# A minibinder for potassium voltage-gated channel subfamily H member 3

The target was potassium voltage-gated channel subfamily H member 3 from Arachnida, possibly a single domain of it.

Target sequence: MDAAIFIRVVPRHDSNFVLGNAQVPHLYPIVYCSDGFCDLTGFPRAQIMQKGSACTFLYGPETKEEHKQEIERALEKKMEHKLEVLLYKKGATAPFWCLLDIVPIKNEKHENVLFLVSTKDITKSKTDEMEMDDDGEDNGS

Starting minibinder: MSFEELIEEIVKLMKKYGADEKQLEEVVKLAKNPEKEGQAEFSLFMIARNQLSKEQIKELIELVKEKAGEESEIGKNLITLFKAALRAKSQ

The predicted pose of the binder on its target:
Amino acid sequence: MDAAIFIRVVPRHDSNFVLGNAQVPHLYPIVYCSDGFCDLTGFPRAQIMQKGSACTFLYGPETKEEHKQEIERALEKKMEHKLEVLLYKKGATAPFWCLLDIVPIKNEKHENVLFLVSTKDITKSKTDEMEMDDDGEDNGS
Amino acid sequence: MSFEELIEEIVKLMKKYGADEKQLEEVVKLAKNPEKEGQAEFSLFMIARNQLSKEQIKELIELVKEKAGEESEIGKNLITLFKAALRAKSQ
């Protein structure tokens, strides 16, 4: 794996991630959880380590069904996938925009052994973008 | 031993192994900010997976055991992280 791939999977901002066991179908159980993922989501590490790497425990009322299906498909098809999805921190009544990045990791035999699932709260960026892009005519952007 | 101090020891050994020093310097910078420790951990995982041999990763695990111990929270976390990198190592 060369330097270009490293740049692609290195988080550009505040990176928070889990690693899942890709060889346990359907659940893909989390085998590592960064401190940042715990802080972002508000879940204790002990609870996160009992979950699957699809992170369905972050779903809520405004999480779109099509995005849940995209996540499921990426894991089932062992595909690298990135999406913006509304998710919920522990105890939250309002969602946050999450940039979710799913990366299959293969061993030397080309078997998919882990999923890297990284998260970033992009709510501020989405809010700023929406305010700037609503009618574009105000400032010619 | 603090997270930053342990990271500096890990980076020192990775430099000896010839890992990309610019990336390792960024890891040290990230480790100084408690809010960015996850980025430092992720970068270490990817550097280990992509640039180190299986034997070198095993030596990193032993370094973490020696410096932080298997019983400390920081030690346990980094041992687990490098074991995941070892599992994912292609070479």
């Amino acid at each position: 794996m060369d330097a270009a791939i490293f740049i692609r999977v290195v988080p550009r901002h505040d990176s928070n991630f889990v690693l899942g066991n890709a060889q346990v179908p359907h659940l893909y159980p989390i085998v590592y959880c960064s401190d940042g993922f715990c802080d972002l989501t508000g879940f204790p590490r002990a609870q996160i380590m009992q979950k699957g790497s699809a992170c369905t425990f972050l779903y809520g009322p405004e999480t779109k069904e099509e995005h849940k299906q995209e996540i499921e498909r990426a894991l089932e098809k062992k595909m690298e996938h990135k999406l913006e999805v509304l998710l919920y921190k522990k105890g939250a009544t309002a969602p946050f925009w999450c940039l979710l990045d799913i990366v299959p990791i293969k061993n030397e035999k080309h078997e998919n052994v882990l999923f890297l699932v990284s998260t970033k709260d992009i709510t501020k960026s989405k809010t700023d973008e929406m305010e700037m892009d609503d009618d574009g005519e105000d400032n010619g952007s | 031993m603090s997270f930053e101090e342990l990271i500096e020891e890990i980076v020192k050994l990775m430099k000896k192994y010839g890992a990309d020093e610019k990336q390792l310097e960024e890891v040290v910078k990230l480790a100084k900010n408690p809010e960015k420790e996850g980025q430092a951990e992720f970068s270490l995982f990817m550097i280990a997976r992509n640039q180190l041999s299986k034997e070198q990763i095993k030596e990193l695990i032993e370094l973490v055991k020696e410096k932080a111990g298997e019983e400390s929270e920081i030690g346990k976390n980094l041992i687990t992280l490098f074991k995941a990198a070892l599992r994912a190592k292609s070479q």

All structures and outcomes here were computed by a structure prediction model, and none has been tested experimentally.

## Helix 3 and its surroundings

Round 1 made the replacement Gln39→Leu in helix 3 of the binder, and the variant came out behind the starting design in the prediction. The glutamine had hydrogen-bonded to target Asp14 and rested against both Asp14 and Ser15. With leucine, the binder could no longer be placed reliably. A hydrocarbon side chain cannot supply that bond and probably suited this polar loop poorly.

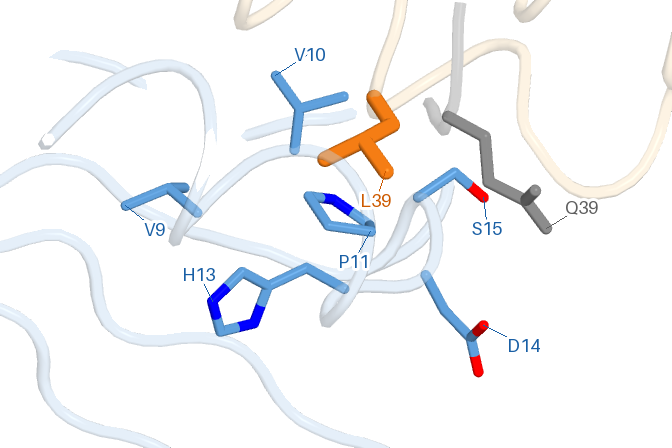
Gln39→Leu near target His13, Asp14 and Ser15, with the old side chain gray, the new one orange and target residues blue. Only one of the repeated predictions is pictured each time, with dashes for its possible hydrogen bonds; the description keeps to bonds found in a majority of the models.

In round 2, Glu35→Lys in a binder loop was paired with Ala84→Val in helix 5, and the modelled interface improved. Lys35 grazed target Ser15, whereas the glutamate had had no lasting partner. Ala84 had only skimmed target Leu19 and Leu114, but the larger valine settled against Val31 and Leu114. Elsewhere, binder Lys89 gained a salt bridge to target Glu108 and binder Glu37 no longer sat near the like-charged target Asp35, although binder Phe45 and Met46 lost some packing. Better filling of a hydrophobic site was a plausible cause, but neither replacement could be credited alone. Both entered the running best.

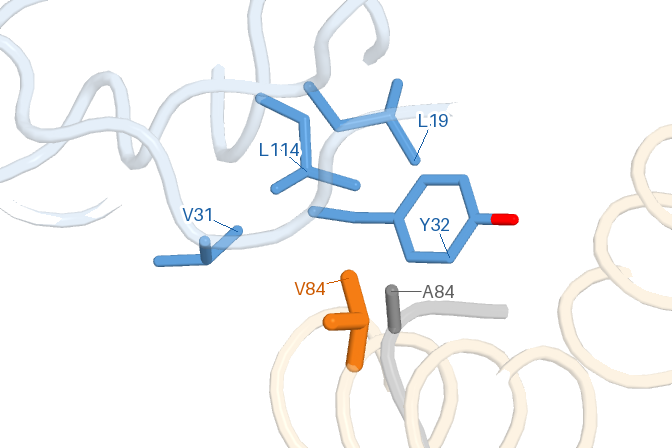
Ala84→Val with target Leu19, Val31, Tyr32 and Leu114.

Asn50→Gly, in helix 3, came out ahead in the prediction in round 3 and was carried forward. Neither residue held a steady contact with the target, and the only other change was that binder Gln39 stopped touching target Val10. The contacts did not explain the gain.

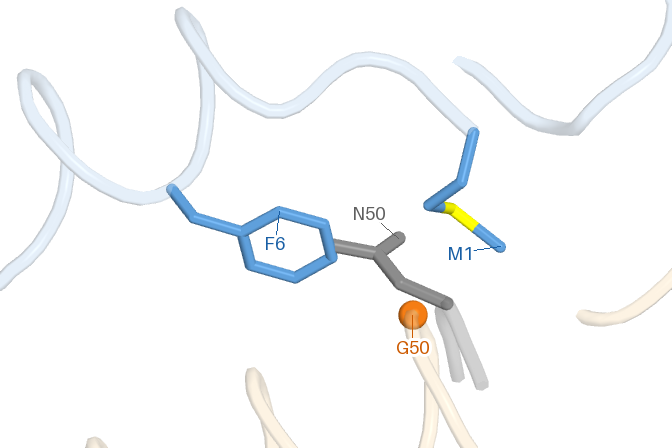
Asn50→Gly with target Met1 and Phe6.

Round 4 introduced Phe45→His in the same helix, which was expected to reduce affinity greatly. The phenyl ring had lain against target Leu19, and the histidine variant had no dependable binding position. Histidine keeps a flat ring but adds nitrogens that need hydrogen-bonding partners, which a leucine side chain cannot provide. The replacement was set aside.

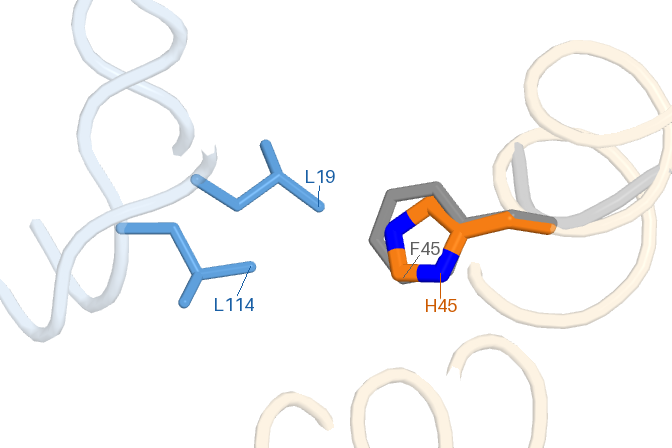
Phe45→His laid onto the earlier design's pose, with target Leu19 and Leu114.

## Helix 5 and the C-terminal loop

With Asn77→Tyr in round 5, the modelled interface deteriorated sharply. From helix 5, the asparagine had leaned on target Tyr32 and hydrogen-bonded to target Asp35, while the tyrosine variant could not be docked with confidence. Tyrosine can also donate a hydrogen bond, but its hydroxyl lies much farther from the backbone, so it may have overshot the aspartate while its ring crowded the site.

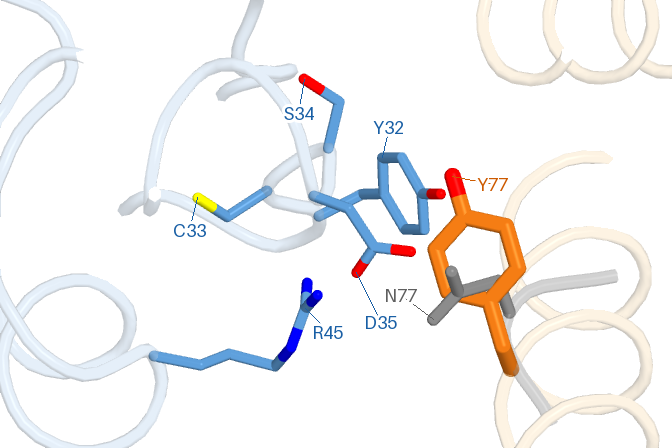
Asn77→Tyr laid onto the earlier design's pose, near target Tyr32, Asp35 and Arg45.

Round 6 tested Ala88→Arg, farther along helix 5, and the variant fell far behind the running best in the prediction. The alanine methyl had nestled against target Leu114. No convincing complex emerged with arginine, whose length and charge were probably hard to accommodate in a close, nonpolar contact.

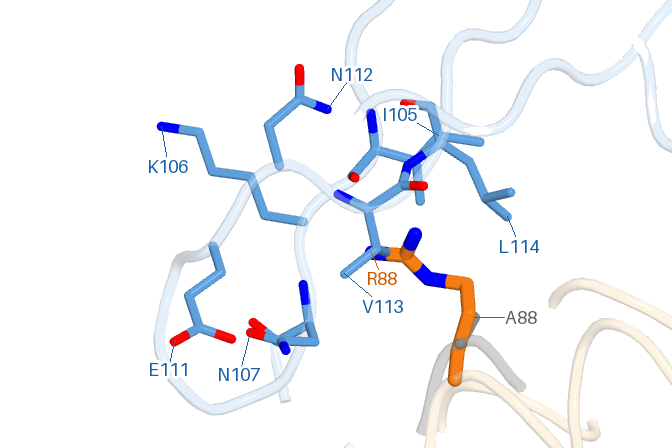
Ala88→Arg laid onto the earlier design's pose, near target Ile105, Val113 and Leu114.

The replacement in round 7, Lys89→Met in the binder's terminal loop, was expected to reduce affinity. Methionine has a similar shape but no charge, and it gave up the salt bridge to target Glu108 without finding another partner. Binder Ser90 also lost its backbone hydrogen bond to that glutamate, and binder Arg49 came away from target Ile105. New contacts from binder Gly38 and Phe42 apparently did not compensate, and the lysine stayed.

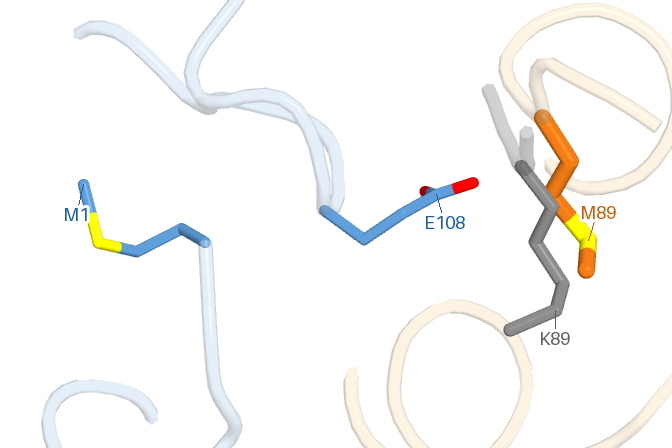
Lys89→Met with target Met1 and Glu108.

Round 8 combined Ser43→Thr in helix 3 with Leu81→Arg in helix 5, and the modelled interface deteriorated severely. Ser43 had only brushed target Val10, whereas Leu81 had pressed against target Tyr32. The variant's placement was uncertain. Putting a charge into a hydrophobic contact seemed the likelier cause, though the threonine was never tested separately.

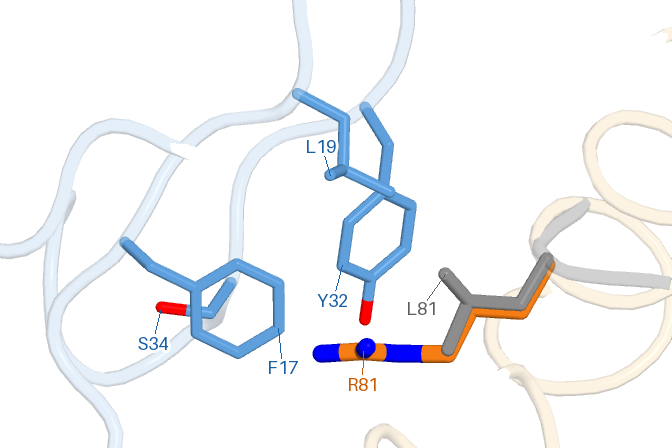
Leu81→Arg laid onto the earlier design's pose, with target Phe17, Leu19 and Tyr32.

## The hydrophobic face and its margins

In round 9, Phe42→Tyr in helix 3 came out behind in the prediction. The phenylalanine had sat against target Val10, Phe17 and Leu116. Tyrosine kept Phe17 and Leu116, exchanged Val10 for Pro11 and Ser15, and hydrogen-bonded to the backbone of target Arg8. Binder Gln23, Gln39 and Ser43 also gained contacts along that target loop. These additions did not make a better design, perhaps because the longer, more polar side chain could be housed only by disturbing the surrounding fit.

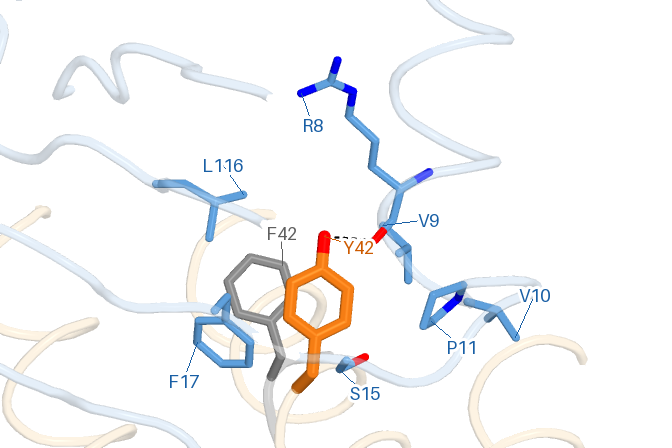
Phe42→Tyr with target Arg8, Pro11, Ser15, Phe17 and Leu116.

Ser90→Thr, in the terminal loop, was expected to reduce affinity in round 10. Like serine, threonine hydrogen-bonded to target Glu108 through both backbone and side chain and lay against target Lys109, and it additionally reached target Asn107. Nothing in these contacts accounted for the decline. Serine remained in the running best.

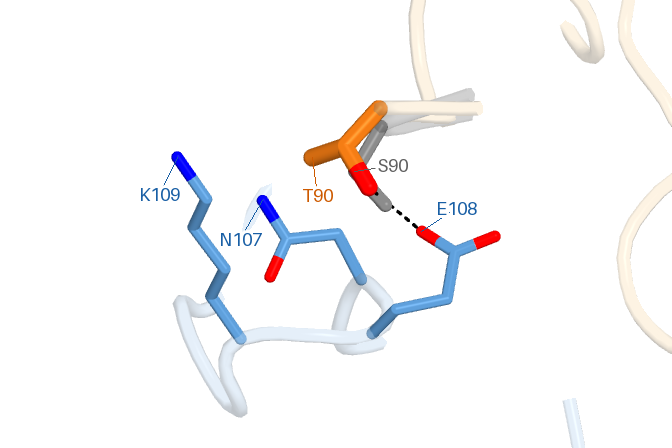
Ser90→Thr with target Asn107, Glu108 and Lys109.

Round 11 brought together Glu41→Gly in helix 3 and Arg87→Asn in helix 5, and the pair came out far behind in the prediction. The original residues had made only glancing contacts, with target Tyr32 and Val31 respectively, yet the variant had no reliable docking position. Glycine and asparagine both favor helices less than the residues they replaced, so the binder's own structure may have suffered. Their separate effects were unknown.

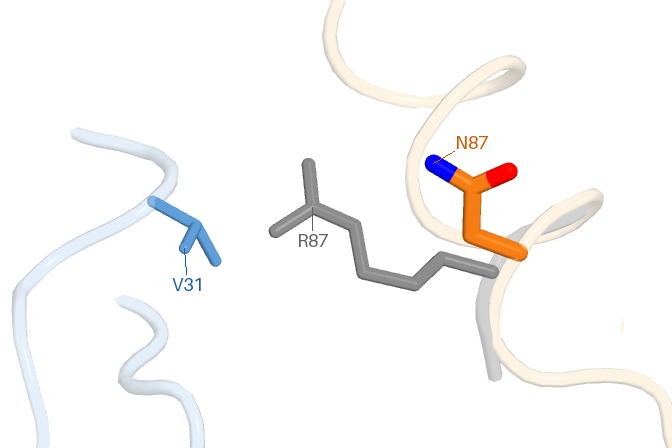
Arg87→Asn laid onto the earlier design's pose, with target Val31.

For Lys35→Arg in round 12, the modelled interface deteriorated greatly. The loop lysine had made only faint contact with target Ser15, and arginine preserved its charge, but the binder's position became uncertain. So light a contact left the large loss unexplained, and the lysine was kept.

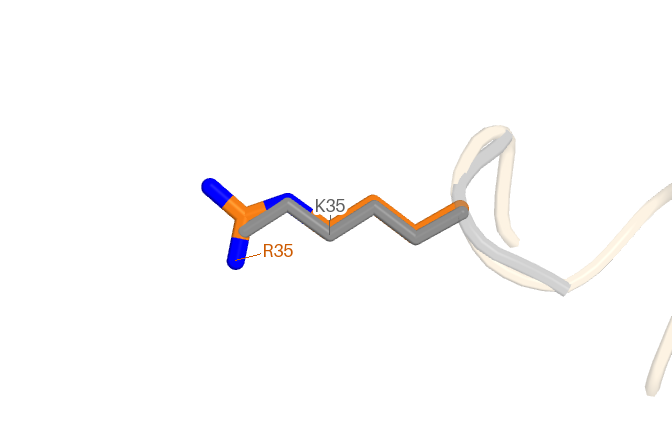
Lys35→Arg laid onto the earlier design's pose, with no target residue close enough to be drawn.

Round 13 made the replacement Ala88→Gly, which was expected to reduce affinity. Removing the methyl group removed the contact with target Leu114 and may also have loosened helix 5. Together with the arginine result, this suggested a site that needed a small nonpolar group, with glycine offering too little and arginine too much bulk and charge.

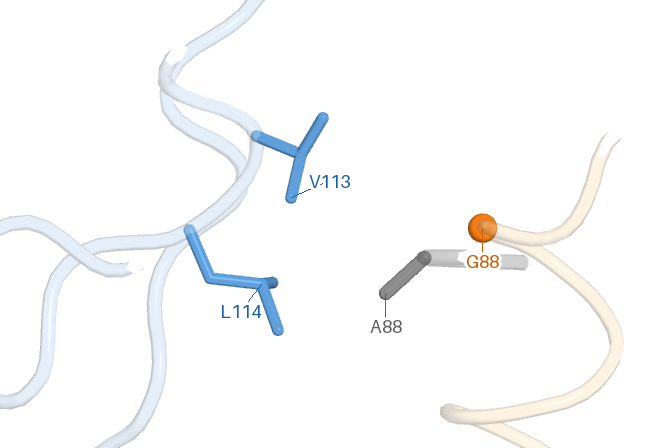
Ala88→Gly with target Val113 and Leu114.

## Helix 3 against the target's strands and loops

Phe42→Ile, in round 14, left the design far behind the running best in the prediction. The ring's contacts with target Val10, Phe17 and Leu116 gave way to a complex that could not be modelled with confidence. Isoleucine is strongly hydrophobic, so shape was the more likely problem. It branches directly beside the backbone, which may have crowded the helix or aimed its bulk away from the target's surface.

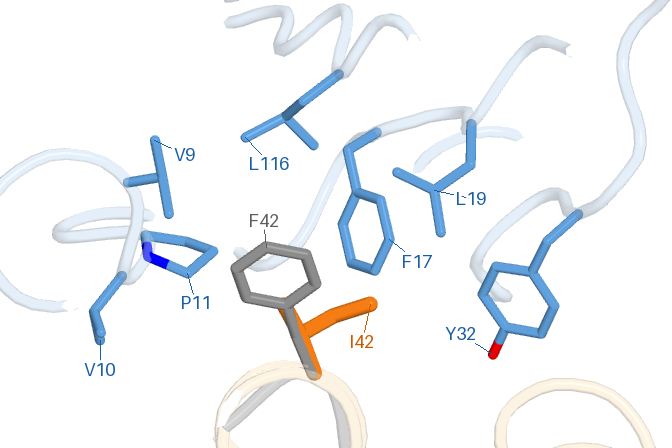
Phe42→Ile laid onto the earlier design's pose, near target Val10, Phe17 and Leu116.

Round 15 tried Gln39→Lys, and a large reduction in affinity was expected. In the running best, the glutamine hydrogen-bonded to the backbone of target His13. Lysine might have seemed a good match for nearby target Asp14, but it yielded no trustworthy complex. Since leucine had also fared poorly, this loop appeared to prefer the reach and hydrogen-bonding geometry of a neutral amide.

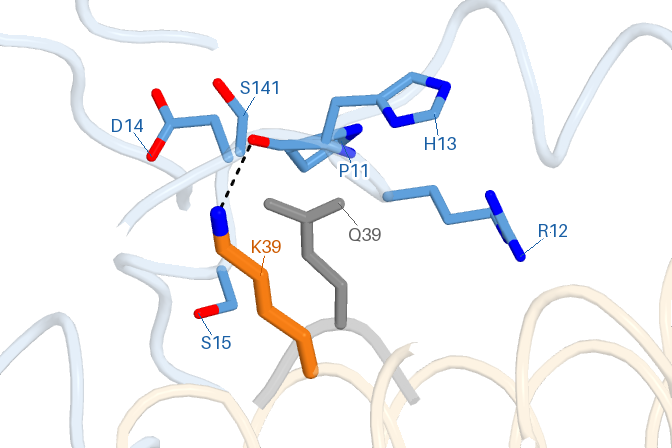
Gln39→Lys near target Arg12, His13, Asp14 and Ser15.

The modelled interface deteriorated with Gly50→Ile in round 16. Isoleucine, like glycine, found no lasting partner on the target, although binder Gln39 gained packing against target His13. The contacts again offered no explanation. Glycine had now outperformed both a polar and a nonpolar residue here, possibly because of the backbone freedom it allowed.

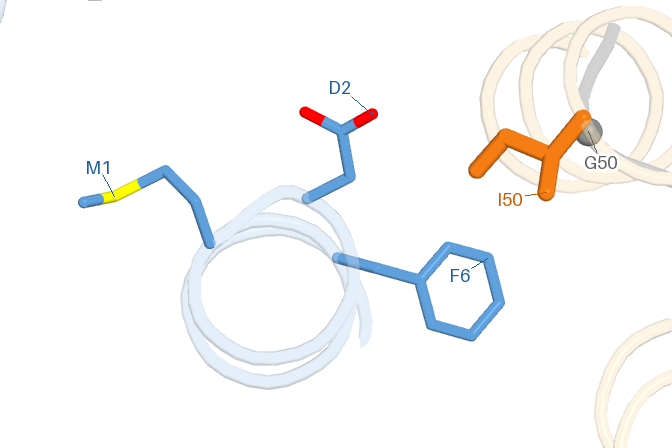
Gly50→Ile with target Met1, Asp2 and Phe6.

In round 17, Gln39→Met and Arg49→Ile were made together in helix 3, and the variant came out far behind in the prediction. Gln39 had bonded to the backbone of target His13, while Arg49 had lain along target Ile105 and bonded to the backbone of target Lys106. Neither new side chain could form such hydrogen bonds, and no dependable arrangement was found. The result agreed with the earlier losses at position 39, but could not be assigned to either replacement.

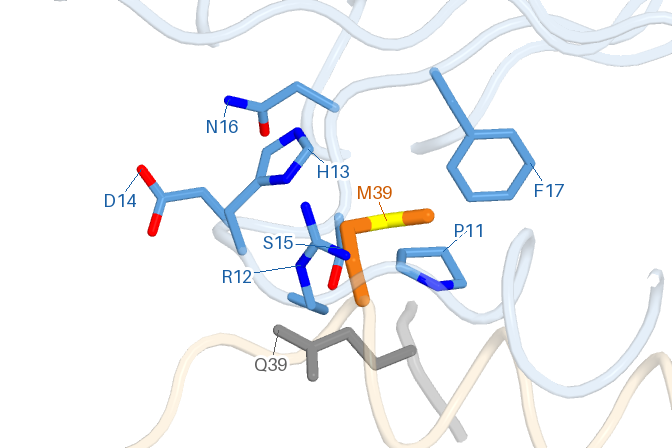
Gln39→Met laid onto the earlier design's pose, near target His13, Asp14 and Ser15.

Round 18 introduced Arg49→Gly, which was expected to enhance affinity and joined the running best. The arginine's contacts with target Ile105 and Lys106 disappeared, leaving glycine just within reach of target Glu108. Binder Ser90 lost its backbone bond to Glu108, while binder Ala88 gained packing against target Val113. Removing a long side chain may have let the neighboring surfaces settle together. The arginine's hydrogen bond was evidently dispensable, which pointed to the methionine or the isoleucine's branched bulk as the difficulty in round 17.

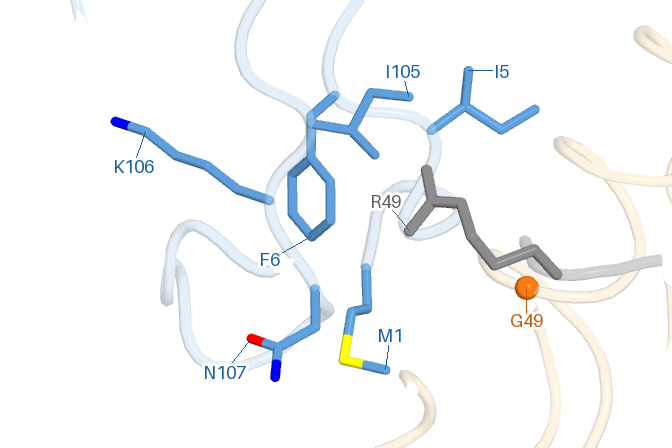
Arg49→Gly near target Phe6, Ile105 and Lys106.

With Phe42→Leu in round 19, the modelled interface improved, and the replacement was kept. Leucine maintained the ring's packing against target Phe17 and Leu116. Binder Lys35 and Gly38 gained backbone hydrogen bonds to target Ser15, and binder Gln39 bonded to the backbone of target His13, although binder Asn77 stopped leaning on target Tyr32. The smaller side chain may have let the start of helix 3 approach the target's loop. Leucine lacks tyrosine's length and polarity and branches farther from the backbone than isoleucine, which could explain their different outcomes.

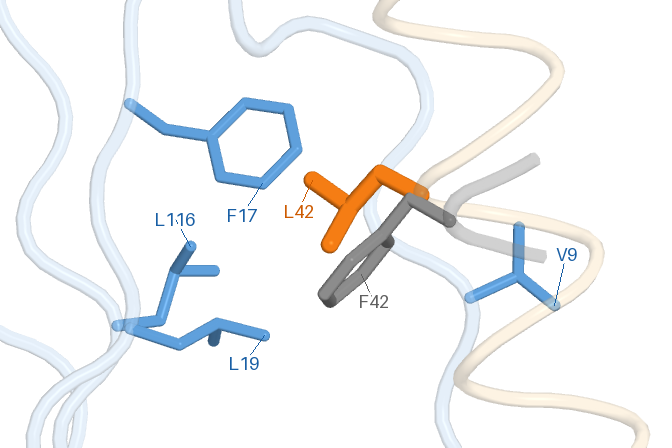
Phe42→Leu with target Val9, Phe17, Leu19 and Leu116.

## The interface as a whole

The best design overall carried Glu35→Lys, Phe42→Leu, Arg49→Gly, Asn50→Gly and Ala84→Val. It came out far ahead of the starting design in the prediction, and its interface was modelled with confidence.

Final minibinder: MSFEELIEEIVKLMKKYGADEKQLEEVVKLAKNPKKEGQAELSLFMIAGGQLSKEQIKELIELVKEKAGEESEIGKNLITLFKVALRAKSQ

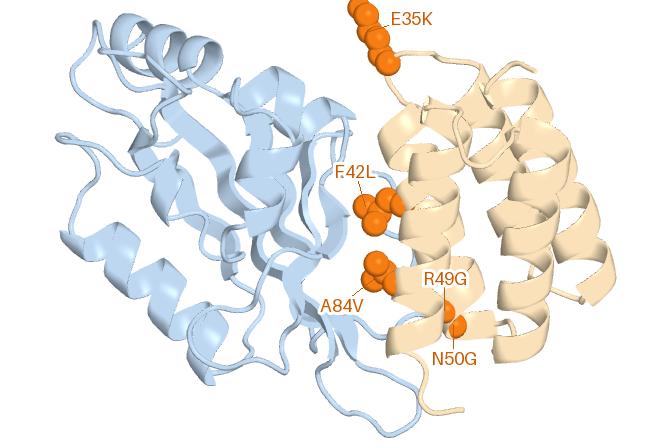
The whole final complex, with the target pale blue, the binder pale orange and side chains that differ from the start shown as orange spheres.

The predictions favored closely fitted nonpolar side chains against the target's strands. From binder helix 3, Leu42 met target Phe17 and Leu116, Phe45 met Phe6, Leu19 and Leu114, and Met46, which was never varied, met Phe6 and Ile105. From helix 5, Thr80 and Leu81 covered target Tyr32, Val84 met Val31 and Leu114, and the small Ala88 fitted against Phe6, Val113 and Leu114.

Around this core, the predictions favored specific polar partners: binder Gln39 for the target loop from His13 to Ser15, Asn77 for target Asp35, and Lys89 and Ser90 for target Glu108. Binder Glu41 also hydrogen-bonded to target Tyr32, and the backbones of binder Lys35 and Gly38 engaged target Ser15. Glycine was preferred at binder positions 49 and 50, though not at 88.

The predictions argued against polar or charged groups in the hydrophobic contacts, extra bulk at binder positions 77 and 88, branching beside the backbone at 42, and loss of the amide at 39 or the charge at 89. Even conservative replacements at 35 and 90 were disfavored, and added contacts alone were no assurance of higher predicted affinity.